Mutating an antibody Fv against a DUF4189 protein

The target is a DUF4189 domain-containing protein from Pseudomonadota, possibly a single domain of it: MIKKSFVFTALVFATCLVPPPATAEEETGLAAIHDQRREGNRICMSSHFHYGSSSGHKTRKEAEIAAIRDWAGFTAWEYGLPWGSYRLAASKSMNCSQSGATWGCQVEARPCKPITRKKG

The starting binder has a heavy and a light variable domain: VH: EVQLVESGGSVVQPGRALRLSCAASGITFSIYSFYWVRQAPGKGLEWLGYIMGSGNRKYYADSVKGRFTISRDNSKNTLYLQMNSLRIEDTAVYYCAKFDFFFLLDDDDTDVWGQGTTVTVSS VL: QSVLTQPRSVSGSPGQSVTISCTGTSSDVGGYSSISWYQQHPGKAPKFMIYDNSKRLSGVPDRFSGSKSGNTASLIISGLQAEDEADYYCSSWKSGKPDVFGGGTQLTVL

Computed backbone of the complex, before any changes:
């Protein structure tokens, strides 16, 4: 599958000369190197996908859950826990197949995090 | 109803190997991730490593990377910790735990820990 | 020595509120780091209480709350009860790094 990796002018590798505002702590994390946009009640990666996989499971359902947890774990490791919710993820796609008596799945999705509101 | 029971802890000399087991019951073992955590006598907690449901992703603390291996046998509902090249500082109570690493999945599961198994490394 | 600094002990009387602090660098506590809290009674396995700075696990009483401001995370226990006497550990999770634990705080209920 061909990715559209150049859609927007989001090639913002950090310029060392931009003075950050006092709220810059989130902007220095690995998530901040990707373009993000608001999608409903979420902030999502605009075009960046993460992937998860599973294999060797007795049922298709178990393989699906394992692939989702693999996606979520990798995403949380890379971007932090708020990003690791598959329920909030966007552009979800899952493909499963059987190899002999066991199942495996592959999942892809754009990570999203909930919008944090200071006003409650 | 979910239970984890560690076993295999013993007294061993430095340089030896030891394999710990963690038997799970009351759970669909193959979909959950599991952790190993240890606690040296009179000390705090130390995270050792994590293994995902299929076993395809494993993560280790720097203190044990290269010496310890986490594995699982989903057909036996058992988690393993293979400890090689043991050192005196590996002396601890070793716990296995079921954590929902991804609390953001709207799953209300609580953590489950085993009772711990004691490893003593001494000359 | 722990990367995360906790007071060695705190105490309070039943019904009072106590705060247990967890201080580190902006990398370990600030920013996008996620702070968790564990409770451990003597001779028992730890119990996971708070994750992602402020979210309680199922079954944790709402008198336990967590917060983070700057490079300090706090566990606040209101309405202190005798069974709250335990050791408490903070831990830090951030992207691409293994978890680290604080040295622990012994809470005494007077």
């Amino acid at each position: 599958m061909i990715k559209k990796s150049f859609v927007f002018t989001a090639l913002v590798f950090a310029t060392c000369l931009v003075p950050p505002p006092a709220t810059a702590e989130e902007e220095t994390g690995l998530a901040a190197i990707h373009d993000q946009r608001r999608e409903g009640n979420r902030i999502c990666m605009s075009s960046h996908f993460h992937y998860g996989s599973s294999s060797g499971h007795k049922t298709r359902k178990e393989a699906e859950i394992a692939a989702i947890r693999d996606w979520a774990g990798f995403t949380a490791w890379e971007y932090g826990l708020p990003w690791g919710s598959y329920r909030l993820a966007a552009s979800k796609s899952m493909n499963c197949s059987q190899s002999g008596a066991t199942w495996g799945c592959q999942v892809e999705a754009r990570p999203c995090k909930p919008i944090t509101r200071k006003k409650g | 109803e979910v239970q984890l029971v560690e076993s295999g802890g013993s007294v061993v000399q430095p340089g030896r190997a030891l394999r710990l087991s963690c038997a799970a019951s009351g759970i669909t073992f193959s979909i959950y991730s599991f952790y190993w955590v240890r606690q040296a006598p009179g000390k705090g907690l130390e995270w050792l490593g994590y293994i995902m449901g299929s076993g395809n992703r494993k993560y280790y603390a720097d203190s044990v990377k290269g010496r310890f291996t986490i594995s699982r046998d989903n057909s036996k509902n058992t988690l393993y910790l293979q400890m090689n090249s043991l050192r005196i500082e590996d002396t601890a109570v070793y716990y296995c735990a079921k954590f929902d690493f991804f609390f953001l999945l709207d799953d209300d599961d609580t953590d489950v820990w085993g009772q711990g198994t004691t490893v003593t490394v001494s000359s | 020595q722990s990367v995360l600094t906790q007071p060695r002990s705190v105490s309070g009387s039943p019904g009072q509120s106590v705060t247990i602090s967890c201080t580190g660098t902006s990398s370990d506590v600030g920013g996008y780091s996620s702070i968790s809290w564990y409770q451990q009674h003597p001779g028992k396995a730890p119990k996971f209480m708070i994750y992602d700075n402020s979210k309680r696990l199922s079954g944790v009483p709402d008198r336990f709350s967590g917060s983070k401001s700057g490079n300090t995370a706090s566990l606040i226990i209101s309405g202190l009860q005798a069974e709250d006497e335990a050791d408490y550990y903070c831990s830090s999770w951030k992207s691409g790094k293994p978890d680290v634990f604080g040295g622990g705080t012994q809470l005494t209920v007077l």

The site centers on a helical stretch of the target. Its charged R69 and D70 meet the heavy chain's loops, while the hydrophobic W77 and L81 lie against both chains. Numbering is sequential along each chain, and residues not marked heavy or light belong to the target. All structures and outcomes here come from computation, with nothing measured by experiment.

1. Is predicted binding better or worse with light W93→F and light K97→R, both in CDR-L3? Most likely neither. The smaller ring keeps W77 and trades L81 for A76, while arginine only grazes W77, as lysine does. The pose shifts, and heavy D106 loses its salt bridge to R87. The starting design remains the running best.

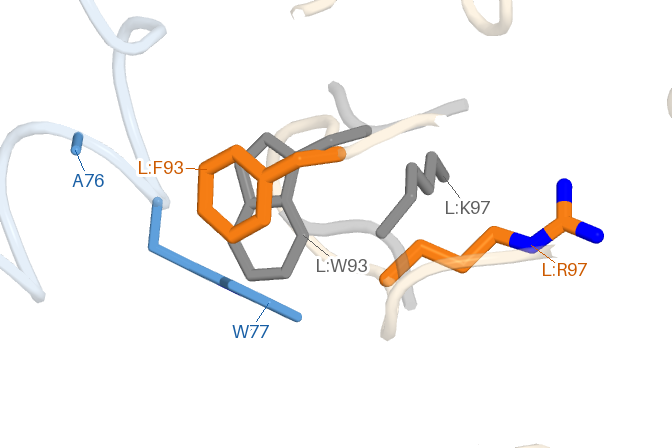
Light W93→F and K97→R near A76 and W77, with old side chains in gray, new ones in orange and target residues in blue. The close-ups each come from a single predicted structure, whose polar contacts are dashed; only those that persist from model to model count as bonds in the text.

2. Do heavy Y59→R and light G31→Y hurt or help modelled binding? Neither, so they are set aside. In CDR-H2, arginine lies against W77 as tyrosine does, suggesting that either long side chain can cover the indole. Light position 31, in CDR-L1, makes no lasting contact either way.

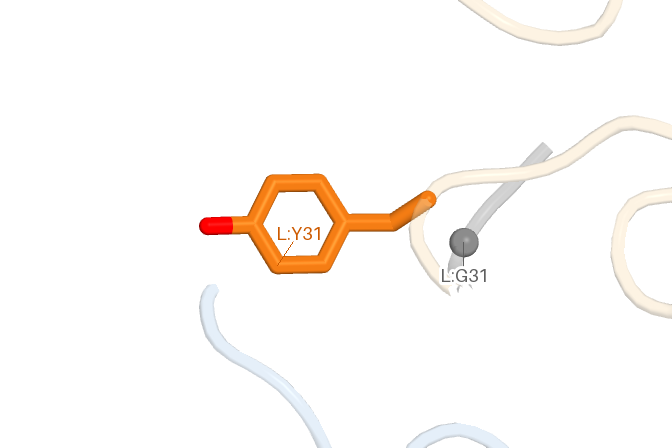
Light G31→Y, with no target residue close enough to draw.

3. In which direction does heavy I31→V push predicted binding? Nowhere much. In CDR-H1, isoleucine touches I65 and has a backbone hydrogen bond to R69. Valine lacks that bond but rests against E62, I65, A66 and R69, perhaps an even trade. Isoleucine stays.

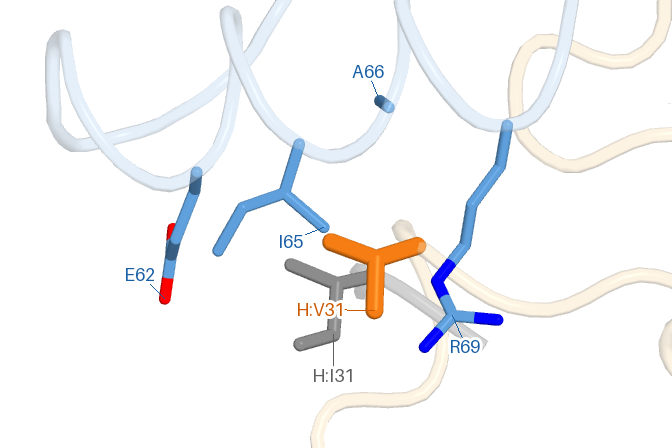
Heavy I31→V beside E62, I65, A66 and R69.

4. Are light K94→N and light S95→T expected to make the binder stickier? No, about equally sticky, and neither is kept. Within CDR-L3, asparagine gives up only a faint touch on W77. Threonine still meets E78 and Y79 but loses serine's hydrogen bond to the E78 backbone, which therefore seems dispensable.

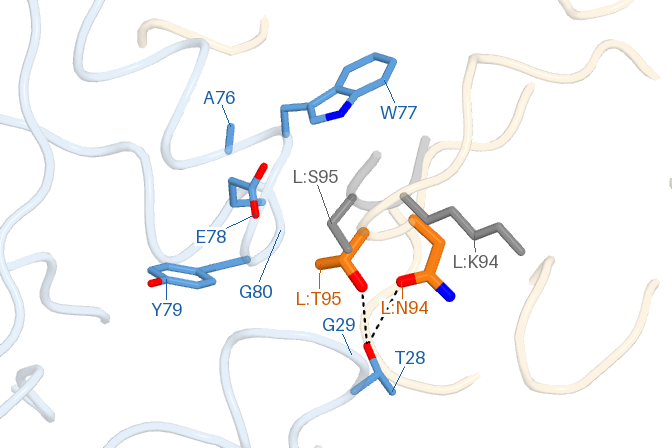
Light K94→N and S95→T near W77, E78 and Y79.

5. Does predicted binding get worse or better with heavy M52→L, heavy D107→Y and light S95→A? Better, most likely, and this becomes the running best. In CDR-H2, leucine covers D70 and G73 as methionine does. In CDR-H3, tyrosine drops aspartate's marginal contact with R69. Light A95 keeps Y79 but lets go of E78. These contacts do not explain the gain, and no one mutation can be credited.

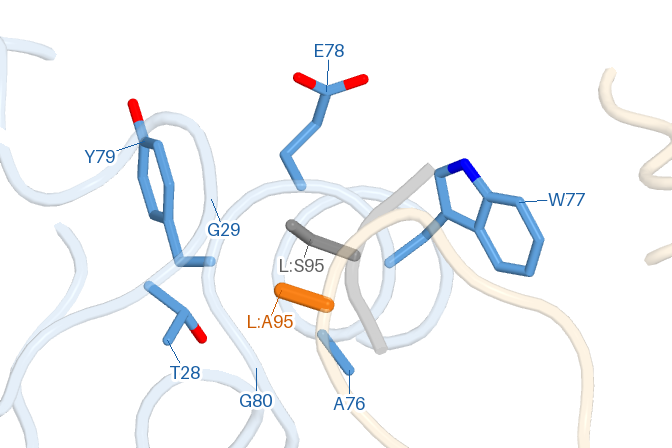
Light S95→A beside E78 and Y79.

6. Do heavy I31→L, heavy F103→L and light Y32→R help or hurt in the model? Neither, and the running best stands. Heavy L31 adds I65 and a backbone hydrogen bond to R69, while heavy L103, in CDR-H3, loses the ring's contact with R69. In CDR-L1, tyrosine hydrogen-bonds to E27 and K113; arginine forms a salt bridge with E27 but brings its positive charge close to K113. Gains and losses may cancel.

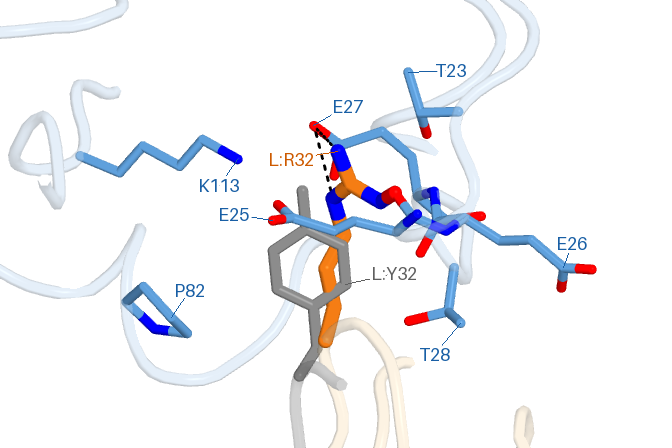
Light Y32→R among E25, E26, E27 and K113.

7. Which way do heavy N56→S and heavy R57→I, both in CDR-H2, move computed binding? Downward, so they are dropped. Asparagine only brushes S53, but arginine forms a salt bridge with D70, hydrogen-bonds to the Y51 backbone and leans on F74. Neither replacement holds a contact, and heavy W47 in the framework loses W77. The missing arginine is the likelier cause, though this round does not isolate it.

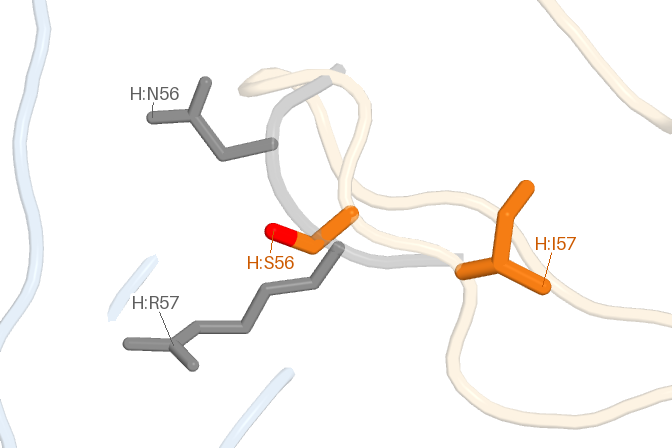
Heavy N56→S and R57→I, with no target residue near enough to appear.

8. Does heavy G53→T make the binder stickier in the prediction? Yes, much stickier, giving a new running best. Glycine at this CDR-H2 position has no stable contact. Threonine nestles against A66 and hydrogen-bonds to its backbone, so a small side chain with both a methyl and a hydroxyl appears to fill unused space beside the helix. Heavy I31 also gains I65, although heavy D100 loses its salt bridge to R69.

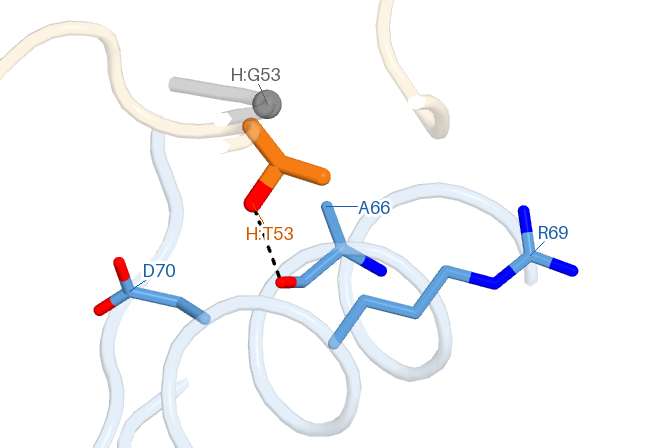
Heavy G53→T next to A66, R69 and D70.

9. Is binding expected to be better or worse with heavy F101→L? Most likely neither, so phenylalanine stays. This CDR-H3 residue moves from L81 to A72 and G73, apparently exchanging one nonpolar surface for another, and heavy D106 gains a salt bridge with R87.

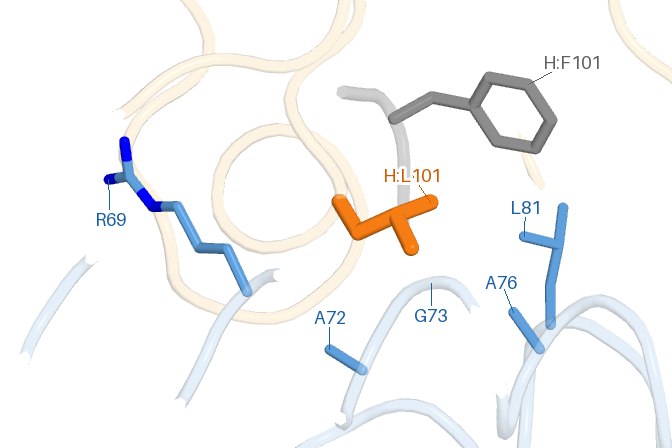
Heavy F101→L near A72, G73 and L81.

10. Do heavy R57→M and light K97→R hurt or help predicted binding? They hurt, and are discarded. Methionine still reaches F74 but cannot pair with D70 or donate a hydrogen bond to the Y51 backbone. Heavy W47 again loses W77. Light position 97 skims W77 either way, and the same mutation is part of the neutral first round, so the lost arginine probably accounts for the drop.

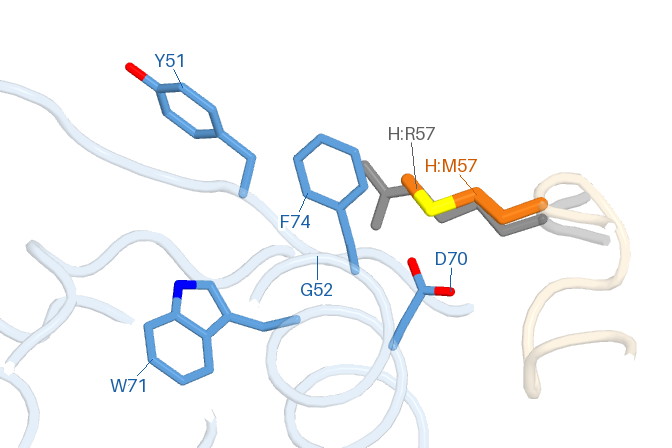
Heavy R57→M near Y51, D70 and F74.

11. In which direction do heavy R57→M, light A95→S and light G96→S push modelled binding? Sharply downward, leaving the running best unchanged. Heavy M57 again holds only F74. Light S95 keeps Y79 but loses T28, and light S96 preserves glycine's backbone hydrogen bond with W77. The pose shifts, parting heavy W47 from W77 and heavy L52 from F74. The steeper fall than in round 10 suggests an added cost from the CDR-L3 serines, though their shares cannot be separated.

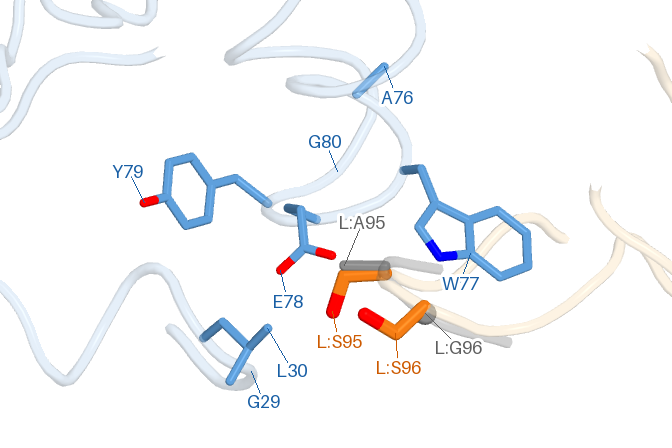
Light A95→S and G96→S near W77, E78 and Y79.

12. Are light N53→D and light P98→G predicted to make the binder stickier? Yes, stickier, and both join the running best. Light position 53, in CDR-L2, stays clear of the target, and light position 98, in CDR-L3, just grazes W77 before and after. Any effect is presumably indirect: heavy Y50 gains a hydrogen bond to the G73 backbone and heavy D100 regains its salt bridge with R69, while heavy S54 loses a hydrogen bond to D70. Which mutation is responsible is unresolved.

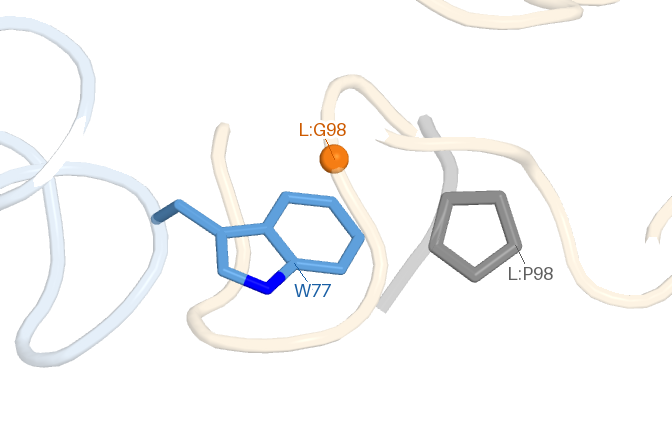
Light P98→G beside W77.

13. Does computed binding get better or worse with heavy Y50→H, heavy L52→Y and heavy D100→N? Worse, most likely, so none is kept. In CDR-H2, the shorter histidine loses both W77 and the bond to G73, and the bulkier heavy Y52 retains G73 but not D70 or F74. In CDR-H3, neutral asparagine gives up the salt bridge to R69. The pose shifts, and any of these losses could contribute.

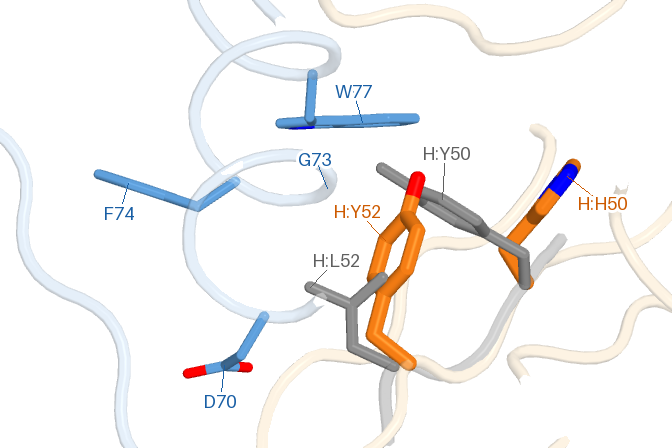
Heavy Y50→H and L52→Y near D70, G73, F74 and W77.

14. Do heavy F102→L and light K94→P hurt or help expected binding? Neither, and they are left behind. In CDR-H3, phenylalanine spans A72, G73, A76 and L81, whereas leucine has no lasting contact. Light P94 comes just within reach of G80, where lysine touches nothing. New contacts from heavy Y50 to G73 and from light W93 to the L81 backbone may compensate for the lost ring.

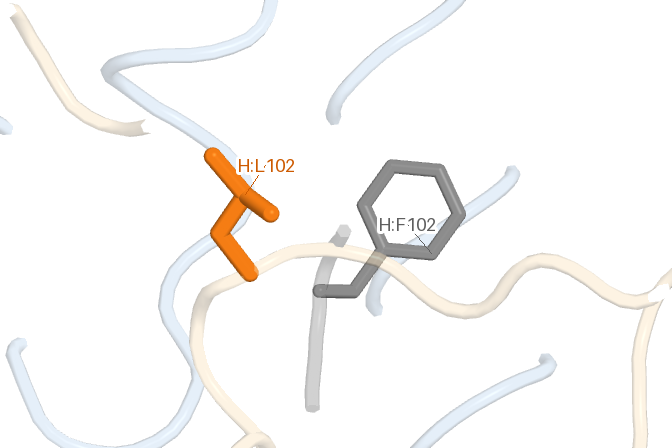
Heavy F102→L, with no target residue within drawing range.

15. Where does heavy L105→Y take predicted binding? Nowhere; it stays about level, and leucine remains. Leucine in this CDR-H3 position rests on L81, G84 and S85, while tyrosine makes only a glancing contact with R87. The contacts do not explain why that loss costs so little.

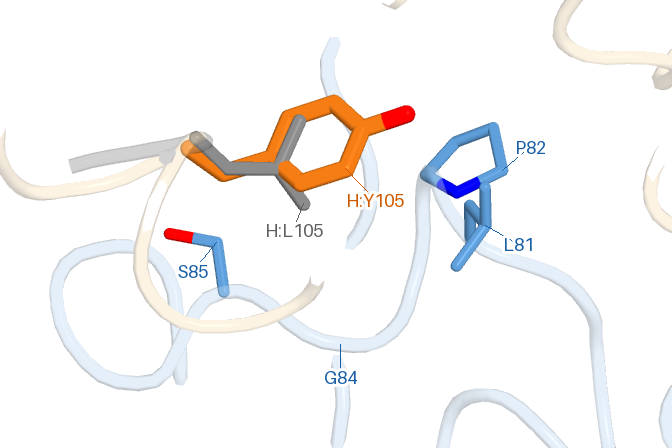
Heavy L105→Y near L81, G84 and S85.

The overall best is the design from round 12, carrying heavy M52→L, G53→T and D107→Y with light N53→D, S95→A and P98→G. Its modelled interface is confident, and its predicted binding is far better than the starting design's: VH: EVQLVESGGSVVQPGRALRLSCAASGITFSIYSFYWVRQAPGKGLEWLGYILTSGNRKYYADSVKGRFTISRDNSKNTLYLQMNSLRIEDTAVYYCAKFDFFFLLDYDDTDVWGQGTTVTVSS VL: QSVLTQPRSVSGSPGQSVTISCTGTSSDVGGYSSISWYQQHPGKAPKFMIYDDSKRLSGVPDRFSGSKSGNTASLIISGLQAEDEADYYCSSWKAGKGDVFGGGTQLTVL

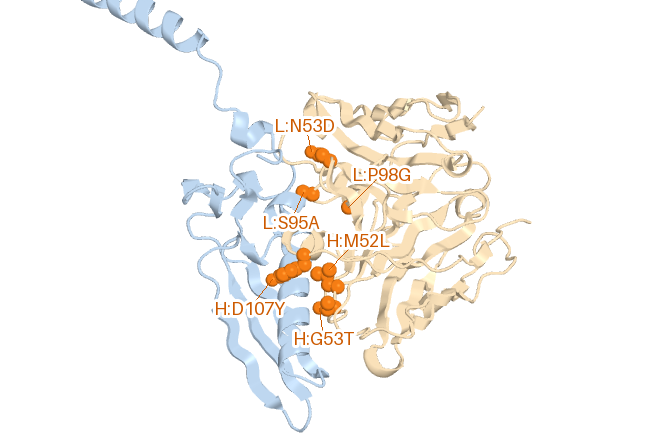
The final complex, with the target in pale blue, the binder in pale orange and side chains that differ from the start as orange spheres.

What does this target want from a binder? The predictions most clearly favor two features of CDR-H2. One is threonine at heavy 53, small and able to hydrogen-bond to the A66 backbone. The other is arginine at heavy 57, bridging D70, the Y51 backbone and F74; every variant with a nonpolar residue there fares worse.

With less certainty, because these positions change in groups, they favor tyrosine at heavy 50 against W77, leucine at heavy 52 over G73 and F74, and aspartate at heavy 100 facing R69. In CDR-L3, they lean toward alanine at light 95 and glycine at light 96 and 98. Hydrophobic side chains at heavy 31, 101, 102 and 105 and light 93 line the interface but tolerate the nonpolar or aromatic replacements tried. The predictions argue against removing the charge that faces D70, and against disturbing heavy 50, 52 and 100 together.